# Side-chain swaps in a minibinder against a bacterial DUF4258 domain-containing protein

Target, a bacterial DUF4258 domain-containing protein: MSTPIEMTWHASQRLQERGAAFDEVEQAVRTGKWQPASHGKWHAAADFPYNAVSPVNGQFYRWKTVDAVFVEELDRIVVVTVKVYYYNS

Starting binder: MSIKELLELAIDAVENGAPLDVIDSIFEQIVRAAGMAEEDQDYLKYVIASGKGNYEEIVRILAEASGLSEEEVERRLRRLGRAIRRWERRMMAQ

Structure prediction before any mutation:
């Protein structure tokens, strides 16, 4: 778990708007199952208790999934987008 | 709108400090016109700004989809990349 994880500026800017934190993104990358995406990208996800109002639609949710889309460079991982899915059950 | 026009619009929008939603909309149109997946718009920003990843393949995809030469595409992507990096520096300085 020593490979540094960084985010593009636009991904980091969107993080707060989507209701996620960097440590949740890091957990998704380090503990999630890496699944391939186009152009050699990867994505991985983790689930978290949320118990709050989503900033996206103003509704209350008990859970969220943080799904990171990233590129593996020689000496770091770069997250290029983060998706957050909210749910109650 | 053609990919050439969209690339020029992206350069203009970034250089003039357009909101991120506007820039995202332009990139969405670029990936759609190039036959790339919607998910690839953020990756495209990364490739253009960094020059890393499969940059040469991206140049070929855009050239094929636009009818521009690879040199013409690369010239526009280099300008866009510089504009994105300058924009990022301005935002980080706030």

All structures and binding outcomes described here are computed predictions, not measurements.

## Step 1: D21E/D40Q

Each step modifies the reference, meaning the best design so far, and is compared with it. In the starting binder, Asp21 on helix 2 forms a salt bridge with the target's Arg14. Asp40 on helix 3 hydrogen-bonds to the target's Ser38 and His39 and pairs with its Lys41.

Together the swaps give a large predicted loss, and the variant cannot be placed reliably on the target. Glutamate keeps the charge at position 21 but extends it, while glutamine both lengthens and neutralizes position 40. Disruption of the Asp40 network is a plausible cause, though the two swaps cannot be separated.

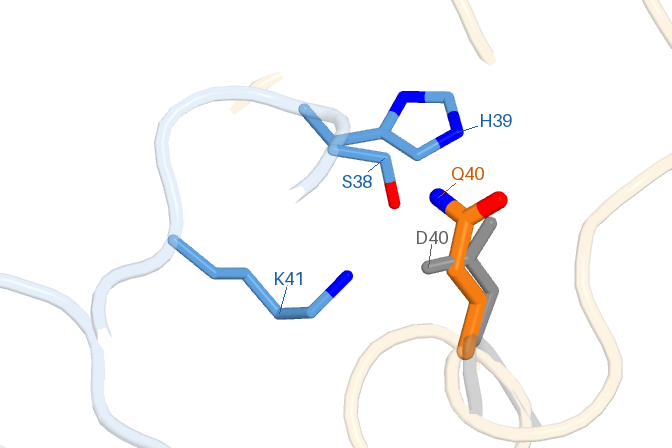
D40Q near the target's Ser38, His39 and Lys41, with the variant laid onto the earlier design's pose, the old side chain in gray, the new one in orange and target residues in blue. Throughout, dashed lines are the polar contacts of just the one model drawn; a bond that most other predictions lack is treated as absent in the text.

## Step 2: M91F

Met91, on binder helix 5, rests against the target's Trp9. Phenylalanine is predicted to be tolerated, with little difference either way, and the reference keeps methionine.

The new ring lies against the target's Gln13 instead, while binder Leu20 and Ile84 pick up contact with Trp9 and Asp42 gains a backbone hydrogen bond with the target's His10. The packing seems to be redistributed without net benefit.

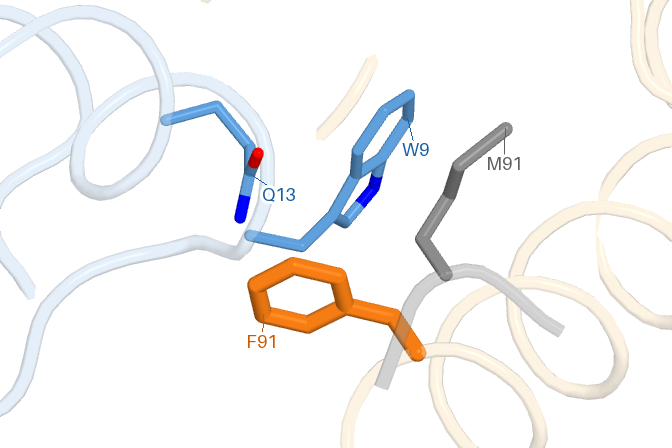
M91F with the target's Trp9 and Gln13.

## Step 3: Y43N/N54Y

Tyr43, on binder helix 3, lies against the target's His39, Lys41 and Val71. Asn54, in a binder loop, hydrogen-bonds to the same histidine.

Exchanging their residue types is predicted to be severely damaging and leaves no dependable binding mode. Asparagine is probably too small and polar to cover the surface under Tyr43, and a bulky ring at position 54 may crowd His39. Either could be responsible.

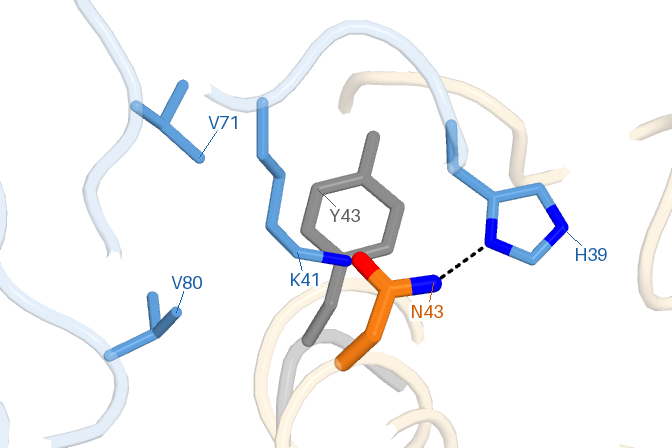
Y43N with the target's His39, Lys41, Val71 and Val80.

## Step 4: L20I/Y43M

Leu20, on binder helix 2, touches the target's His10 and Arg14, while Tyr43 covers its His39, Lys41 and Val71. The result is a large predicted loss, again without a trustworthy pose.

Both replacements are hydrophobic, so nonpolar character alone appears insufficient at one or both sites. Isoleucine branches closer to the backbone than leucine, and methionine lacks the flat, rigid face of tyrosine. The pairing leaves open which matters more.

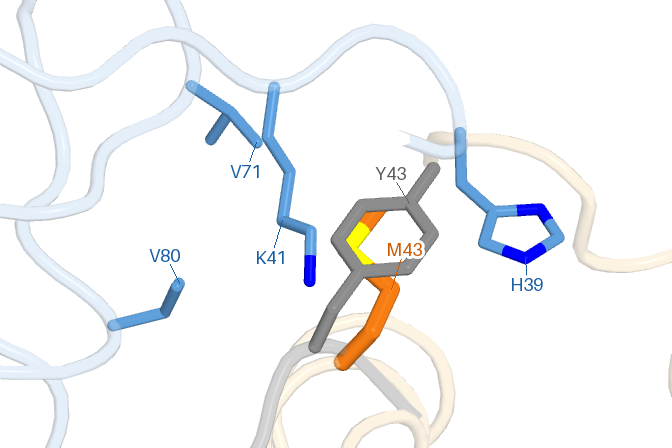
Y43M with the target's His39, Lys41, Val71 and Val80.

## Step 5: D42E

Asp42, on binder helix 3, sits against Thr81 on a target strand and hydrogen-bonds to it. Lengthening it by a methylene group is predicted to be highly damaging.

Glu42 leaves Thr81 and bonds to the target's His10, and binder Leu20 gains contact with the target's Trp9. Since the charge is unchanged, reach is the likely issue: the shorter aspartate appears to hold its carboxylate at the right distance for Thr81.

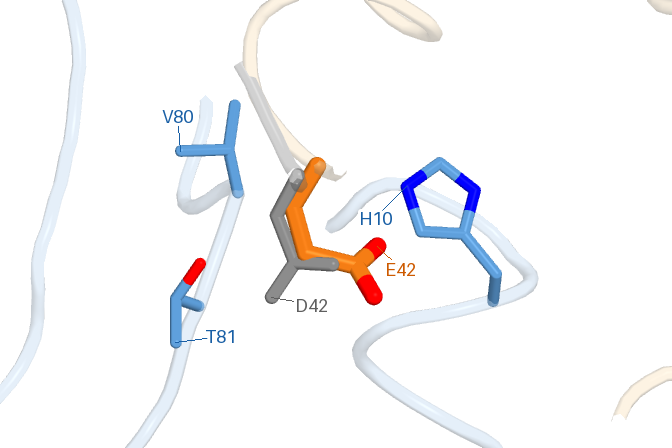
D42E with the target's His10, Val80 and Thr81.

## Step 6: D21S

This swap puts a small, neutral serine in place of binder Asp21, a salt-bridge partner of the target's Arg14. It brings a predicted gain and becomes the reference.

Ser21 has no lasting contact with the target. Binder Asp42 now pairs with Arg14 and gains a backbone hydrogen bond with the target's His10. Meanwhile, binder Leu20 loses contact with Arg14, and Asp24 comes near the target's like-charged Glu17. Removing one acid may free the arginine to settle between Asp24 and Asp42, which suggests that a salt bridge can be worth less than the arrangement it prevents.

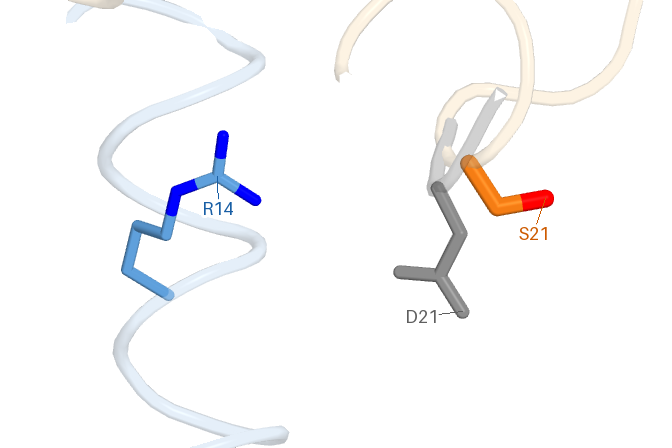
D21S with the target's Arg14.

## Step 7: D24N

Asp24, on binder helix 2, forms a salt bridge with the target's Arg14 but also lies near its Glu17. Asparagine, similar in shape but uncharged, produces a large predicted loss.

Asn24 only grazes those two residues. Binder Asp40 also loses its hydrogen bond to the target's Ser38, and Asp42 loses its backbone bond with His10. The attraction to Arg14 probably outweighs any repulsion from Glu17 and may help position the rest of the binder. Asp24 stays.

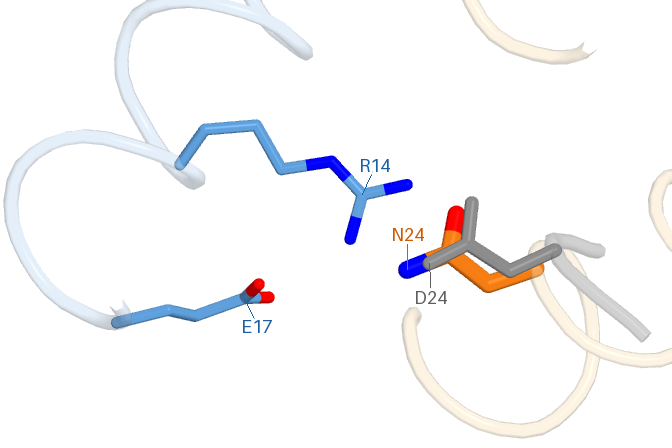
D24N with the target's Arg14 and Glu17.

## Step 8: K45W

Lys45, on binder helix 3, leans on the target's His10, with its positive charge close to Arg14. Tryptophan here gives a predicted loss and is not adopted at this step.

Trp45 still contacts His10. Binder Asp24 gains a hydrogen bond to that histidine and moves clear of Glu17, and Asn54 bonds to the backbone of the target's His39. However, binder Leu20 loses the target's Gln13, and the backbone bond between Asp42 and His10 disappears. These mixed changes do not clearly explain the result, although the large ring may fit imperfectly in this setting.

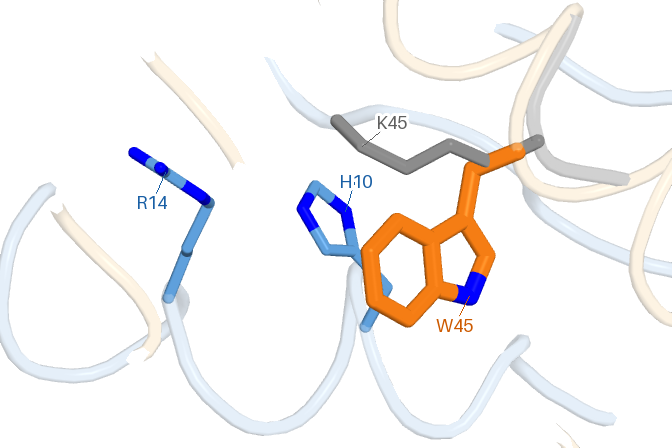
K45W with the target's His10 and Arg14.

## Step 9: W87Y

Trp87, on binder helix 5, packs against the target's Trp9. Changing it to tyrosine is predicted to be advantageous, and Tyr87 joins Ser21 in the reference.

Tyr87 meets the same tryptophan, and no contacts change elsewhere, so they offer no clear explanation. The smaller ring may simply fit more comfortably while still providing an aromatic surface.

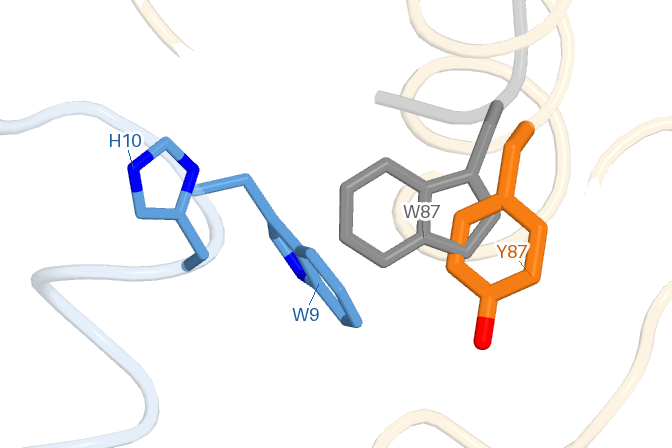
W87Y with the target's Trp9 and His10.

## Step 10: Y87G

Glycine removes the side chain that binder Tyr87 lays against the target's Trp9. A large predicted loss follows, and tyrosine is retained.

Gly87 scarcely reaches Trp9. Farther away, binder Asp42 loses both its packing and its backbone hydrogen bond with the target's His10, and Asp40 loses its bond to Ser38. Position 87 seems to need enough bulk to cover Trp9, and glycine may also destabilize the helix.

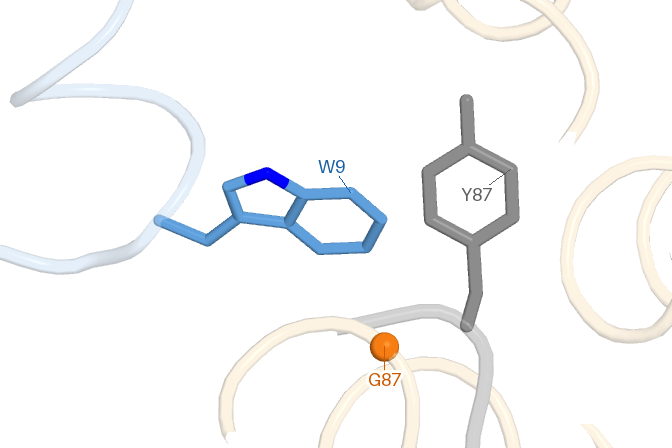
Y87G with the target's Trp9.

## Step 11: Y46F

Tyr46, on binder helix 3, nestles against the target's Thr8, Val71, Val78 and Val80 and hydrogen-bonds to its Glu73. Phenylalanine, which differs only in lacking the hydroxyl, is predicted to be severely damaging.

No reliable pose emerges, so the new contacts are unknown. Phenylalanine should suit the valines, which points to the bond with Glu73 as the missing piece. The hydroxyl probably orients the ring and satisfies a carboxylate at the edge of this hydrophobic patch.

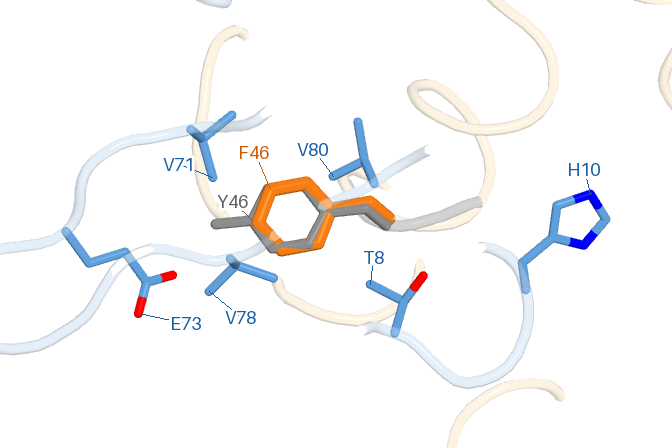
Y46F with the target's Thr8, His10, Val71, Glu73, Val78 and Val80.

## Step 12: K45W/N54S

In the reference, binder Lys45 still touches the target's His10 near Arg14, while Asn54 both hydrogen-bonds to and packs against the target's His39. The double swap yields a predicted gain, and both changes are carried forward.

Trp45 now spans the target's Trp9 and His10. Binder Leu20 and Asp24 also gain contacts with His10, and Asp24 no longer sits close to Glu17. Ser54 hardly touches His39, which instead hydrogen-bonds to Glu57 on binder helix 4. The backbone bond between Asp42 and His10 is lost, as is contact between binder Tyr43 and the target's Val80.

K45W alone gave a predicted loss in step 8, so its value appears to depend on its surroundings. The smaller serine may allow a shift that brings Trp45 onto Trp9, but position 87 has also changed since then, and neither swap can take the credit alone.

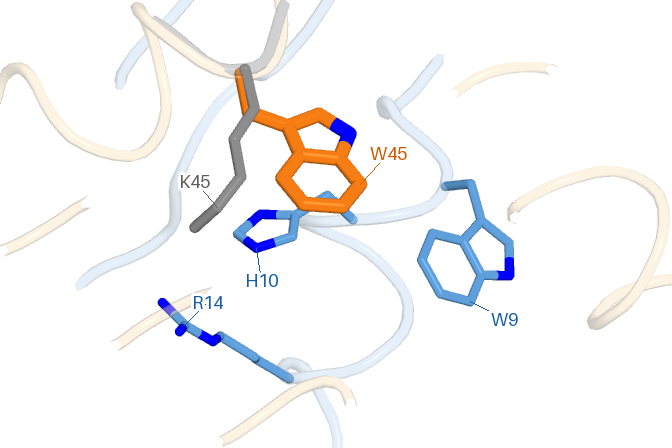
K45W with the target's Trp9, His10 and Arg14.

## Step 13: S54G

Ser54, in the binder loop, only brushes the target's His39. With glycine the prediction is essentially unchanged, and the reference keeps serine.

Gly54 makes no persistent target contact. The serine hydroxyl therefore seems to add little, perhaps because binder Glu57 already provides a partner for His39.

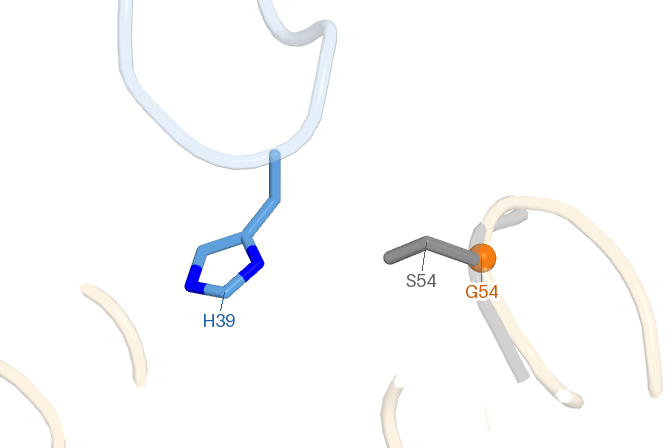
S54G with the target's His39.

## Step 14: E88N

Glu88, on binder helix 5, packs against the target's Trp9. Replacing it with asparagine causes a large predicted loss.

Asn88 makes only marginal contact with Trp9, and binder Trp45 loses that residue too. Glutamate likely contributes through the methylene groups of its longer side chain, showing how a charged residue can serve as a packing surface. Asparagine is also less favorable in a helix.

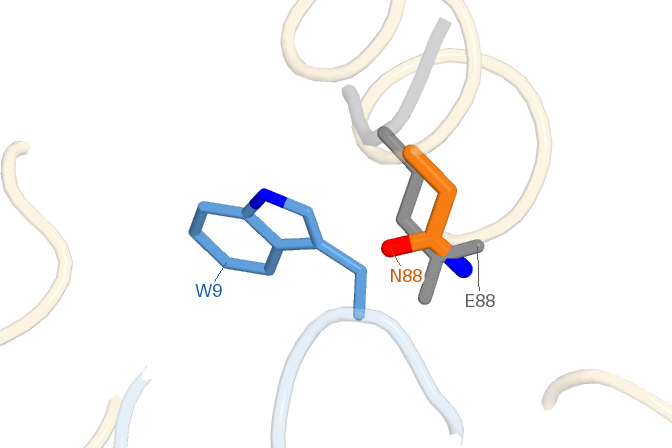
E88N with the target's Trp9.

## Step 15: Y43Q/E57S

Binder Tyr43 covers the target's His39, Lys41 and Val71 and, in this reference, hydrogen-bonds to the His39 backbone. Binder Glu57 also bonds to His39. Swapping both is predicted to be strongly damaging.

Gln43 packs against and hydrogen-bonds to Lys41 but gives up His39 and Val71, while Ser57 has no stable target contact. Binder Asp40 loses its links to Ser38 and Lys41, and Lys52 no longer packs against the target's Glu73. The grip around His39 appears to loosen as a whole, though the share of each swap is unknown.

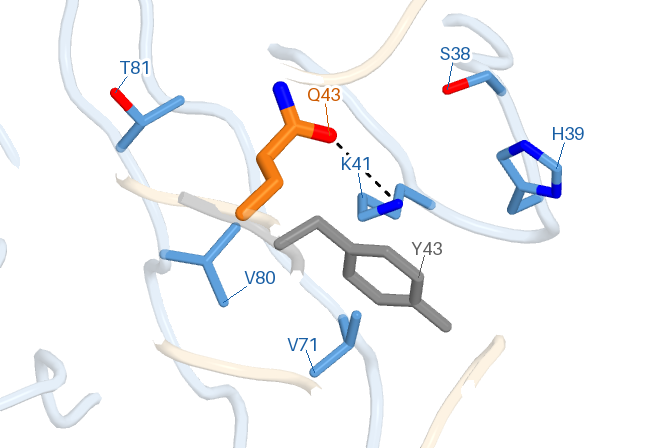
Y43Q with the target's Ser38, His39, Lys41, Val71, Val80 and Thr81.

## Step 16: Y43H

Here binder Tyr43 alone is replaced, with histidine taking its place against the target's His39, Lys41 and Val71. This too is a large predicted loss.

His43 still packs on His39 and Lys41 but lacks the Val71 contact and the hydrogen bond to the His39 backbone. A smaller ring apparently cannot cover the same span. This isolated swap supports a need for tyrosine's length and hydroxyl, consistent with the paired swaps at this position.

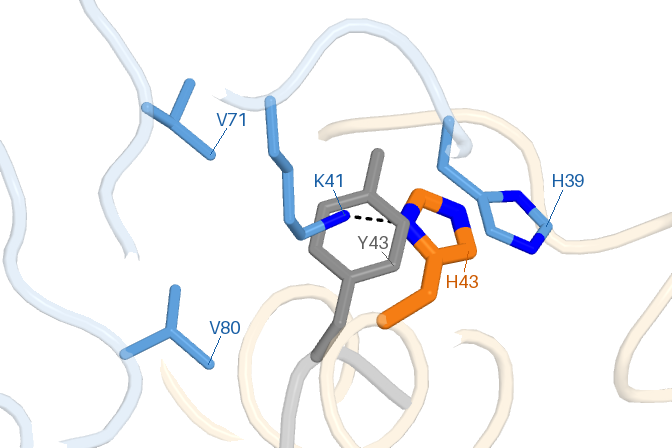
Y43H with the target's His39, Lys41, Val71 and Val80.

## The best design

The best design is the reference from step 12, carrying D21S/K45W/N54S/W87Y. It shows a large predicted gain over the start, and its interface is modelled with confidence.

Final binder: MSIKELLELAIDAVENGAPLSVIDSIFEQIVRAAGMAEEDQDYLWYVIASGKGSYEEIVRILAEASGLSEEEVERRLRRLGRAIRRYERRMMAQ

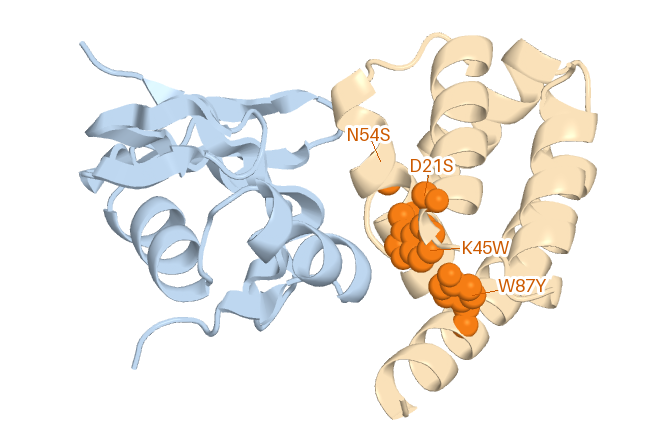
The whole final complex, with the target in pale blue, the binder in pale orange and the side chains that differ from the start as orange spheres.

## What the target wants from a binder

On the target's strands and the loop at His39, the predictions favor closely fitted side chains from binder helix 3. Tyr46 covers the valine patch and bonds to Glu73, which also pairs with binder Lys52. Tyr43 reaches from His39 to Val71, and the short Asp42 links Thr81 and Arg14. Binder Asp40 and Glu57 supply further polar contacts around His39, though each was changed only alongside another residue.

On the target's helix, the predictions favor broad packing around Trp9 from binder Leu20, Trp45, Tyr87, Glu88, Met91 and Met92. Tyrosine is preferred to tryptophan at position 87, while Trp45 is favored only in the design that also has Ser54 and Tyr87. The target's Arg14 is best served by aspartates at binder positions 24 and 42, with a neutral serine at 21. Position 54 can be small, and 91 accepts phenylalanine.

The predictions argue against removing the Tyr46 hydroxyl, shrinking Tyr43, lengthening Asp42, neutralizing Asp24, or cutting back positions 87 and 88 so far that they no longer cover the target's Trp9.